Reading a nanobody interface on a Bacillota single-stranded DNA-binding protein

The nanobody covers a patch of this Bacillota single-stranded DNA-binding protein where the edge of a beta sheet runs beside a helix, close to both ends of the chain. The surface mixes hydrophobic side chains with many glutamates and a few lysines.

The target sequence is: MENNHVELKGTLTRNIEVSKSQKGNSFTKFTLKCLRDDQGTRFDYVGCIAFSEIAEELEKVGTSNTKFKIIGNLQTSSYKKDDQKIYSMNVVVESFELSNE

The starting nanobody is: EVQLVESGGGLVQPGGSLRLSCAASGFTFSYYSMSWVRQAPGKGLEWIGRIINDGRTDYNPSLKSLVTISRDNSKNTLYLQMNSLRAEDTATYYCARVLAVYSISSTYHFLLGYWGQGTTVTVSS

Co-folded model of the target and the binder:
């Protein structure tokens, strides 16, 4: 049983760009613009990250304003800056689907 | 451990029908889209179709009259019903978890992960 499950639909804010880690592994960080309300006036800008073959597949089709359904899980990271912990949270992509609807 | 186990293959006569099963374990089956693919001897992989977690399906247009994909989330089982089988439907049939699906100009592109070992269907008179 998976205790951490996210499903989102949204649009890309920029083209997908894949980077390489120091070990040579592909990854991409991107923002998904998700509708918050039924009136279409409020949005959430959700940080996402994908790795390896999923990242490479996203780059093939992911241009600004492309609409996706994302299945994933939330992961956090932290680091210290000036004696304070800084937290970030991203959806790690497990699968995606190009949404025409 | 994610596991997918196909079953129900065998020898069937032309014009016959067969239902394949795929038993899933090691993950929350109801969360994910699932797919069937097949590989005829000496050929590449051919995508059959997929089923979304809510039961909606999309099929390879060349196979849509032959096949029906269904799922039973309470039993963690994926099904493939095949009818009016022909010799060219002889293949090893695999289920897999969908990692990516998109369609551009009616061409499907997909990335699959977590494959089963397959079940073999032979259509022969």
């Amino acid at each position: 049983m998976e205790n951490n499950h996210v499903e989102l639909k949204g649009t890309l804010t920029r083209n997908i760009e894949v980077s390489k880690s120091q070990k040579g592994n592909s990854f991409t960080k991107f923002t998904l613009k998700c509708l918050r309300d039924d009136q279409g006036t409020r949005f959430d800008y959700v940080g996402c990250i994908a790795f390896s073959e999923i990242a490479e597949e996203l780059e093939k089709v992911g241009t600004s304003n492309t609409k996706f359904k994302i299945i994933g899980n939330l992961q956090t990271s932290s680091y210290k800056k000036d004696d304070q912990k800084i937290y970030s949270m991203n959806v790690v992509v497990e699968s995606f689907e190009l949404s025409n609807e | 451990e994610v596991q997918l186990v196909e079953s129900g293959g065998g020898l069937v006569q032309p014009g016959g029908s067969l239902r394949l099963s795929c038993a899933a374990s090691g993950f929350t089956f109801s969360y994910y889209s699932m797919s069937w693919v097949r590989q005829a001897p000496g050929k590449g992989l051919e995508w059959i179709g997929r089923i979304i977690n809510d039961g909606r399906t999309d099929y390879n247009p060349s196979l849509k009259s032959l096949v029906t994909i269904s799922r039973d989330n309470s039993k963690n089982t994926l099904y493939l019903q095949m009818n009016s089988l022909r010799a060219e439907d002889t293949a090893t049939y695999y289920c897999a978890r969908v990692l990516a699906v998109y369609s551009i100009s009616s061409t499907y592109h997909f990335l699959l992960g977590y494959w089963g070992q397959g079940t073999t269907v032979t259509v022969s008179s």

All structures and outcomes here are computed, with no binding measurement behind them. Numbering runs sequentially along each chain and follows no antibody scheme. Each variant in this ranked series makes replacements in the best nanobody so far, called the reference, and is compared with it.

What does S103R do, at a CDR3 serine that only grazes target L98? The variant scores above the starting design and becomes the reference. Arginine makes the same marginal contact, so the contacts do not explain the gain, although a positive charge may suit this acidic surface.

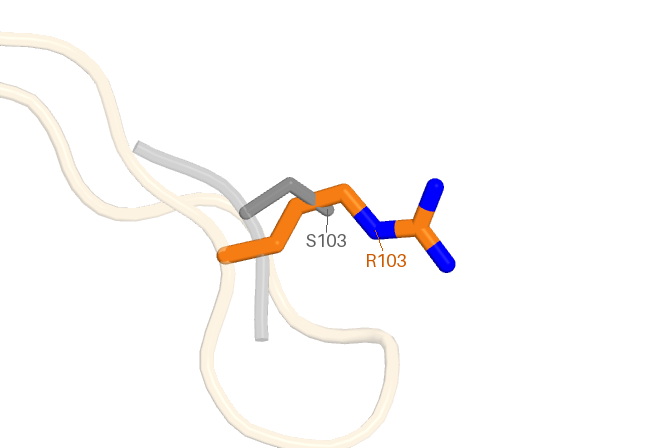
S103R, with the old side chain gray and the new one orange; target residues, blue in close-ups, are too distant to appear here. Dashes in these pictures mark polar contacts in a single prediction; the discussion ignores those that don't recur across predictions.

Binder V101 in CDR3 forms backbone hydrogen bonds with target F96 and L98 and rests against E97. How does V101F fare? It is predicted to boost binding and is carried forward. The backbone pairing persists, while packing against target E97 drops out of this model. A broad aromatic ring may cover the sheet edge better, though no new contact shows this.

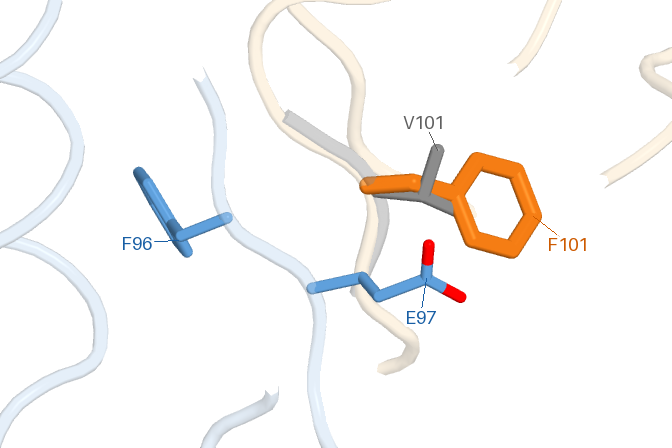
V101F beside target F96 and E97.

Does S105G matter, given that this CDR3 serine has no lasting contact with the target? It is predicted to be harmless but no improvement, and the reference stands. Glycine also stays clear of the target. Elsewhere, binder Y32 loses a hydrogen bond to the backbone of target M1, apparently at little cost.

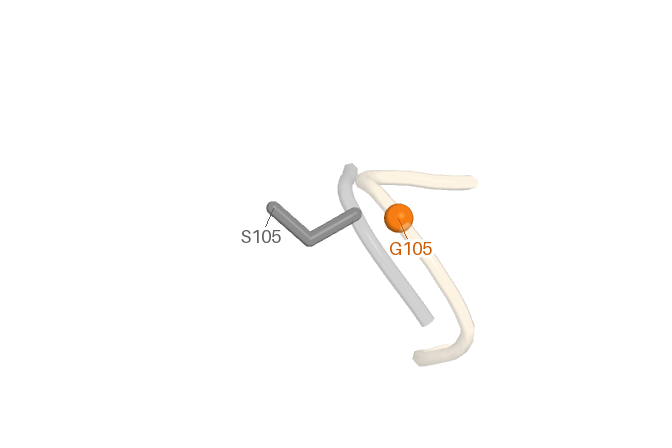
S105G, with no target residue near enough to draw.

Binder I52 in CDR2 brushes target E97, and binder F110 in CDR3 brushes target E57. What follows from I52D with F110V? The variant is expected to be a stronger binder, and both replacements enter the reference. D52 forms a salt bridge with target K69 despite lying near the acidic E97, while V110 makes no stable contact. Binder S33 and N53 gain hydrogen bonds to target E97 and E7 respectively, and binder D54 now sits near the like-charged E7. This polar network plausibly helps, but neither replacement can be credited alone.

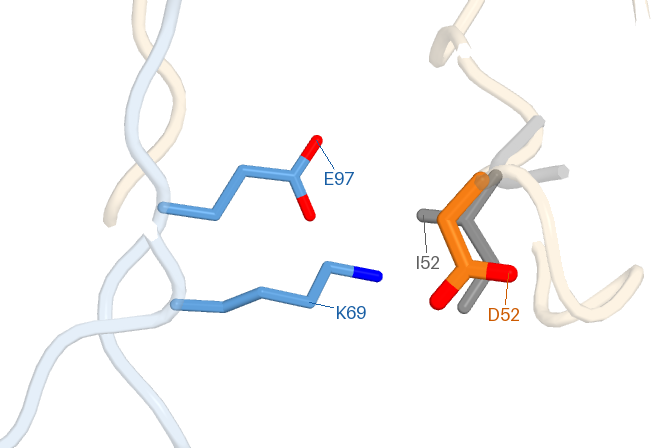
I52D with target K69 and E97.

With binder D54 in CDR2 close to the negative charge of target E7, what does D54E change? The variant scores level with the reference and is not kept. Glutamate is longer but still lies near E7, so any repulsion probably remains.

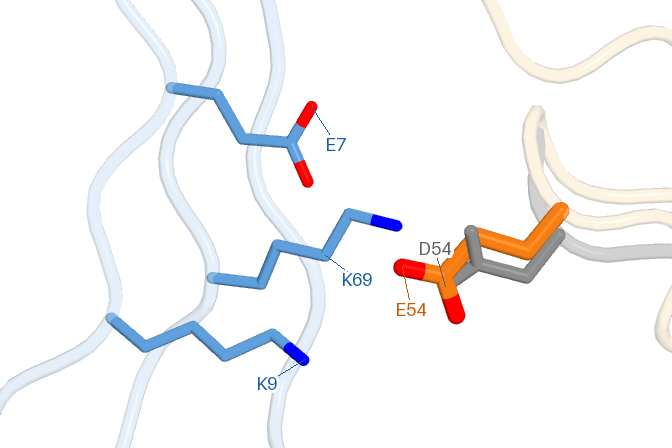
D54E with target E7, K9 and K69.

In the current reference, binder F101 pairs with the backbone of target F96 and L98 and also lies against E97. What happens on going back with F101V? The replacement is expected to hurt, so phenylalanine stays. Valine keeps those contacts, but neighboring binder A100 loses its packing against target E57. The ring may help seat the surrounding loop.

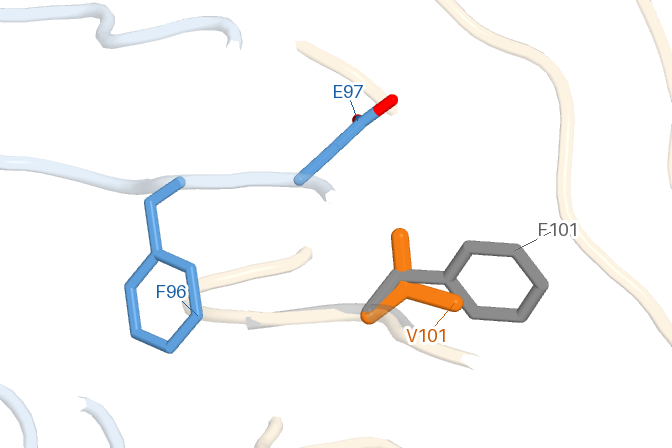
F101V beside target F96 and E97.

Binder L111 in CDR3 leans on E53 and I54 of the target helix. How does its isomer do, in L111I? The variant scores below the reference. Isoleucine touches target E53 and E57 but leaves I54. Binder Y102 also stops packing against target E57, and binder R56 approaches the like-charged target K9. Branching nearer the backbone seems to fit this helix less well.

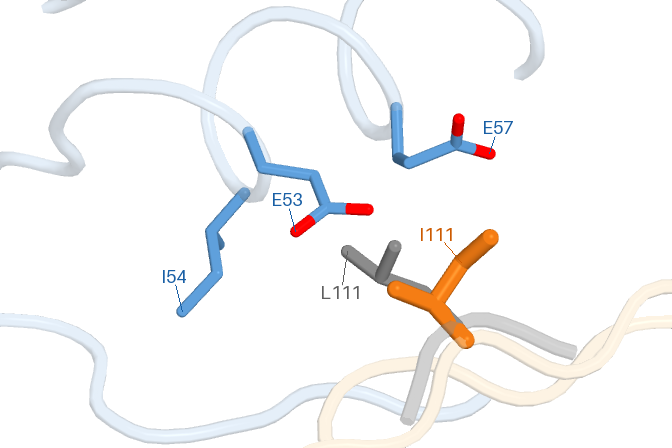
L111I with target E53, I54 and E57.

What about L99Y, at a CDR3 leucine that touches target I54 and makes a backbone hydrogen bond with F96? It is predicted to diminish binding. Tyrosine retains both interactions, which leaves the cause unclear; its larger, more polar ring may fit poorly beside the helix.

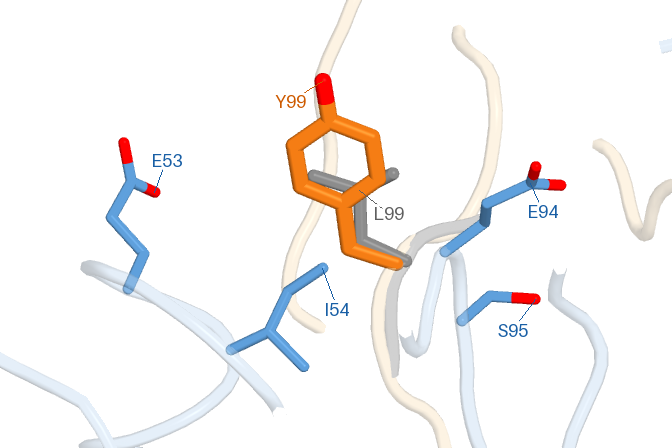
L99Y among target E53, I54, E94 and S95.

Binder D52 bridges to target K69 near E97, while binder Y102 in CDR3 hydrogen-bonds to target E57 and nestles against E57, V61, F96 and L98. What do D52K and Y102I do together? Predicted binding is about unchanged, and neither is adopted. K52 swaps partners, bridging to target E97 while facing the like charge of K69. I102 keeps the hydrophobic contacts but loses target E57. Binder R103 gains backbone hydrogen bonds with target L98 and N100, and binder I104 meets N100. Binder S33 and N53 lose their bonds to target E97 and K69 respectively, and binder D54 no longer sits by target E7. Gains and losses may cancel, but the replacements cannot be judged separately.

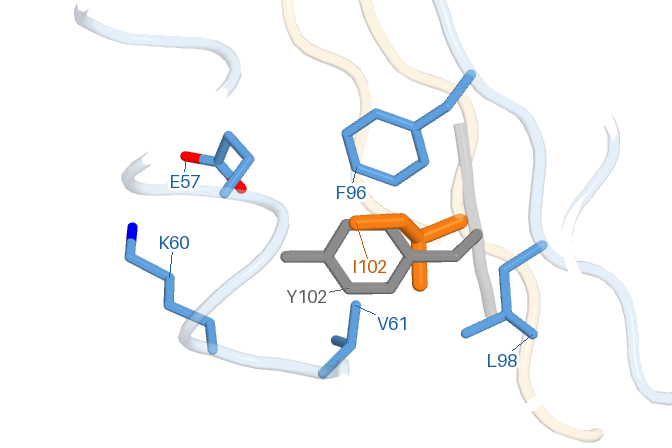
Y102I with target E57, K60, V61, F96 and L98.

How does L111W fare, enlarging the side chain that rests on target E53 and I54? The variant scores far below the reference. No reliable binding arrangement emerges, so its contacts cannot be described. The indole is plausibly too bulky for the space leucine occupies.

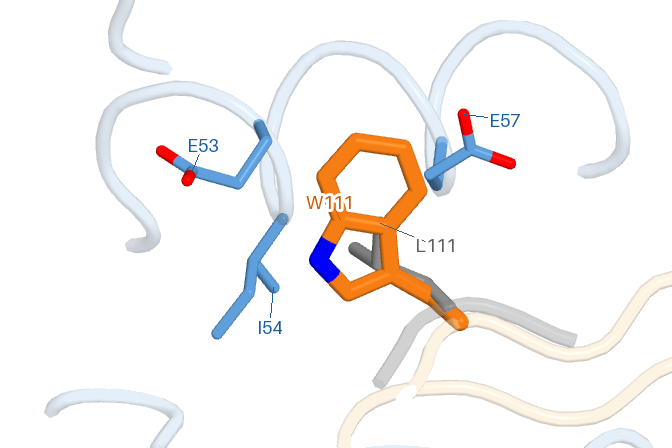
L111W with target E53, I54 and E57.

Binder Y102 lies across target E57, V61, F96 and L98, with a hydrogen bond to E57. What is the effect of Y102W? This variant is expected to be a weaker binder. Tryptophan keeps the packing and reaches target K60, but loses the hydrogen bond. Since the isoleucine variant also lacks that bond and holds level, albeit with another replacement, bulk or shape may matter too.

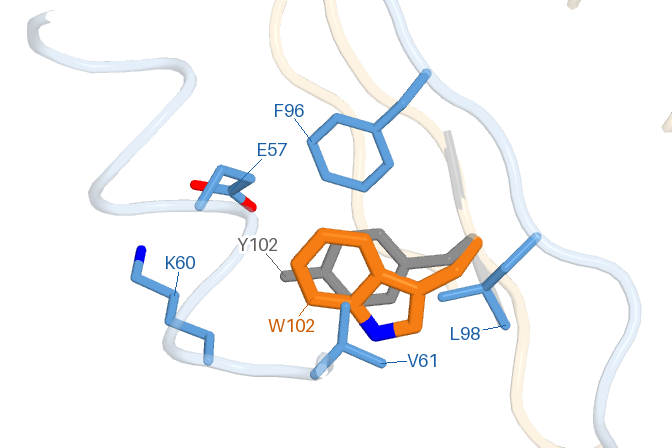
Y102W with target E57, K60, V61, F96 and L98.

In CDR1, binder Y31 sits against target H5. What does Y31S bring? It is predicted to be harmful. Serine still touches H5, but probably offers the histidine ring much less surface than tyrosine does.

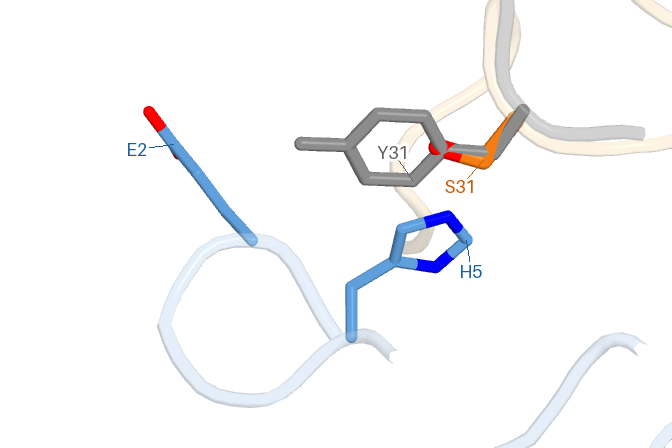
Y31S near target E2 and H5.

What if F101R replaces the ring that lies on target E97, at the residue paired with the backbone of F96 and L98? The variant scores below the reference. Arginine preserves the pairing and packing but forms no salt bridge with E97. Taken with valine, this suggests that an aromatic face serves better here than a small side chain or an opposite charge.

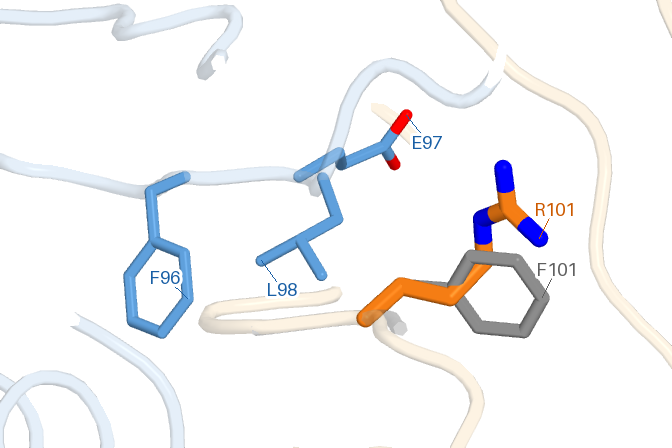
F101R along target F96, E97 and L98.

How does L111P compare with the leucine that covers target E53 and I54? Proline is expected to hurt. It touches target E57 instead, while binder A100 and Y102 lose their packing there and binder L99 picks up target E53. As with isoleucine, this position loses target I54, and proline may also distort the loop.

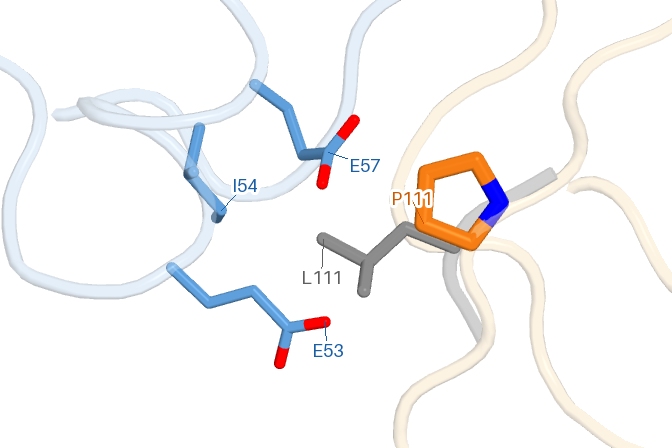
L111P with target E53, I54 and E57.

F101Y adds a hydroxyl to the binder residue that rests on target E97 and bonds to the backbone of F96 and L98. Does that matter? The replacement is predicted to be harmless, with no advantage, so the reference keeps phenylalanine. The contacts are unchanged, consistent with a preference for an aromatic ring.

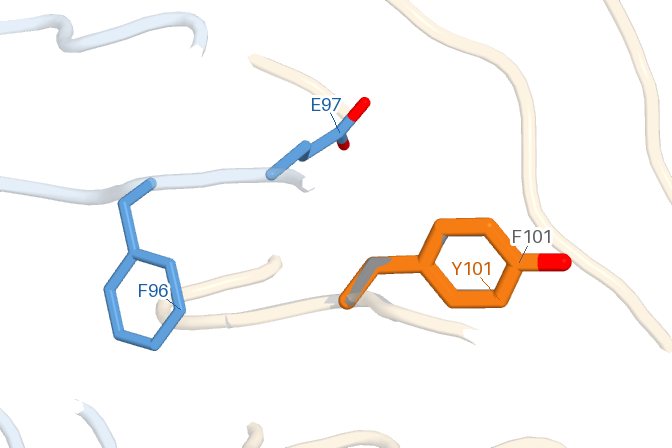
F101Y beside target F96 and E97.

Binder R103 only skims target L98, and binder V110 has no persistent partner. What comes of R103S with V110I? The variant scores about the same as the reference, which is retained. S103 still skims L98, and I110 stays off the target. The earlier benefit of arginine may depend on context or be offset here by V110I; this pair cannot tell us which.

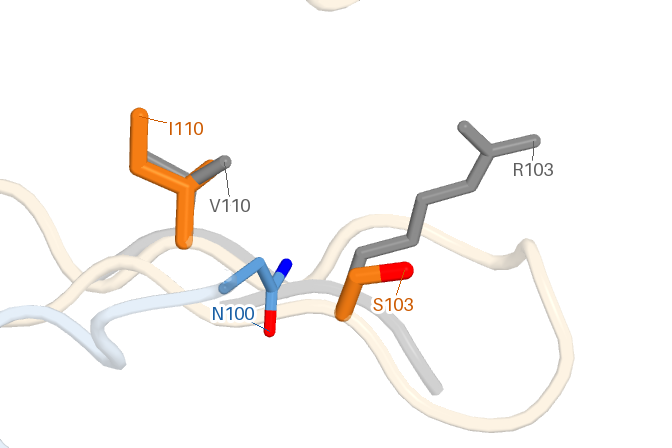
R103S and V110I, with target N100.

Binder Y32 in CDR1 contacts target I71 and E94 and hydrogen-bonds to E94. How does Y32R rank? It is expected neither to help nor to hurt, and tyrosine stays. Arginine forms a salt bridge with target E94, which may make up for the lost packing.

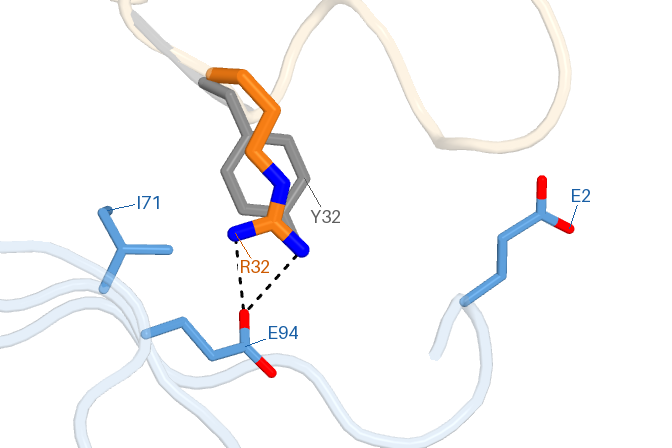
Y32R with target E2, I71 and E94.

What does S33D do to a CDR1 serine that hydrogen-bonds to target E97? It is predicted to be harmless, though it is not carried forward. Aspartate loses the bond and puts a negative charge near E97. That looks unfavorable, and the contacts leave the tolerance unexplained.

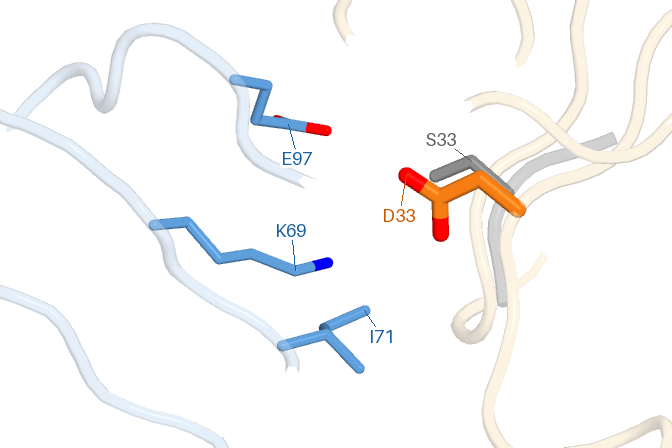
S33D with target K69, I71 and E97.

Binder N53 in CDR2 hydrogen-bonds to target E7 and K69, and binder Y102 bonds to target E57 while covering V61, F96 and L98. What results from N53Y with Y102E? The variant is expected to be a much weaker binder. The nanobody shifts on the target, and Y53 trades its hydrogen bonds for packing against target E7, K69 and I71. E102 still touches target E57, V61 and F96, but loses L98 and sets its charge beside that of E57. Binder S33 loses its bond to target E97, and binder A100 its contact with target E57. A carboxylate on this partly hydrophobic, acidic patch is a likely burden, but either replacement could be responsible.

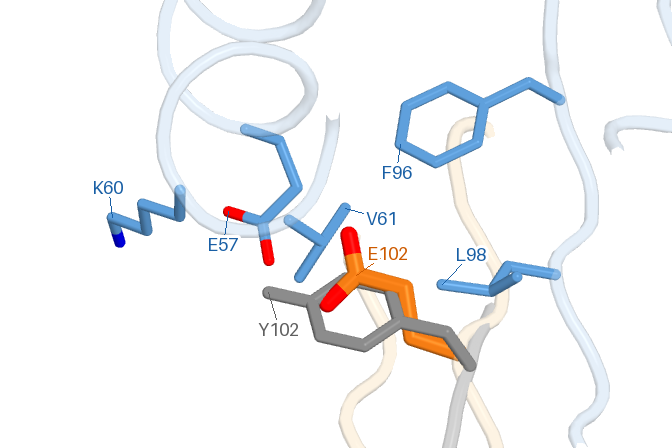
Y102E with target E57, K60, V61, F96 and L98.

The best design carries I52D, V101F, S103R and F110V. It scores far above the start, and its interface is predicted with confidence.

Its sequence is: EVQLVESGGGLVQPGGSLRLSCAASGFTFSYYSMSWVRQAPGKGLEWIGRIDNDGRTDYNPSLKSLVTISRDNSKNTLYLQMNSLRAEDTATYYCARVLAFYRISSTYHVLLGYWGQGTTVTVSS

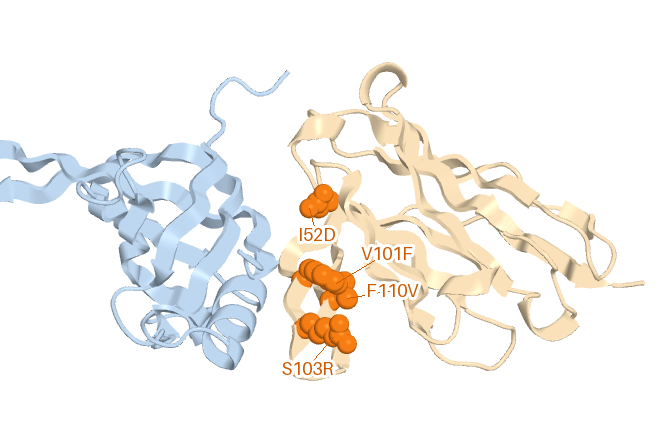
The whole final complex, with the target pale blue, the binder pale orange and side chains that differ from the start as orange spheres.

The predictions favor a binder whose CDR3 pairs its backbone, through positions 99 and 101, with target F96 and L98, while fitting side chains against the neighboring helix. On the binder, they favor phenylalanine or tyrosine at 101, leucine at 99 and 111, and tyrosine at 102 over target V61, F96 and L98, with isoleucine there tolerated alongside D52K.

Around that core, they favor binder Y31 against target H5, tyrosine or arginine at binder position 32 facing target E94, and a polar CDR2. In the best design, binder R50, D52 and R56 form salt bridges with target E97, K69 and E101 respectively, and binder N53 bonds to target E7 and K69. Binder positions 33, 54 and 105 accept the replacements tried. The predictions argue against isoleucine, proline and especially tryptophan at 111, larger aromatics at 99 or 102, valine or arginine at 101, serine at 31, and the combination of N53Y with Y102E.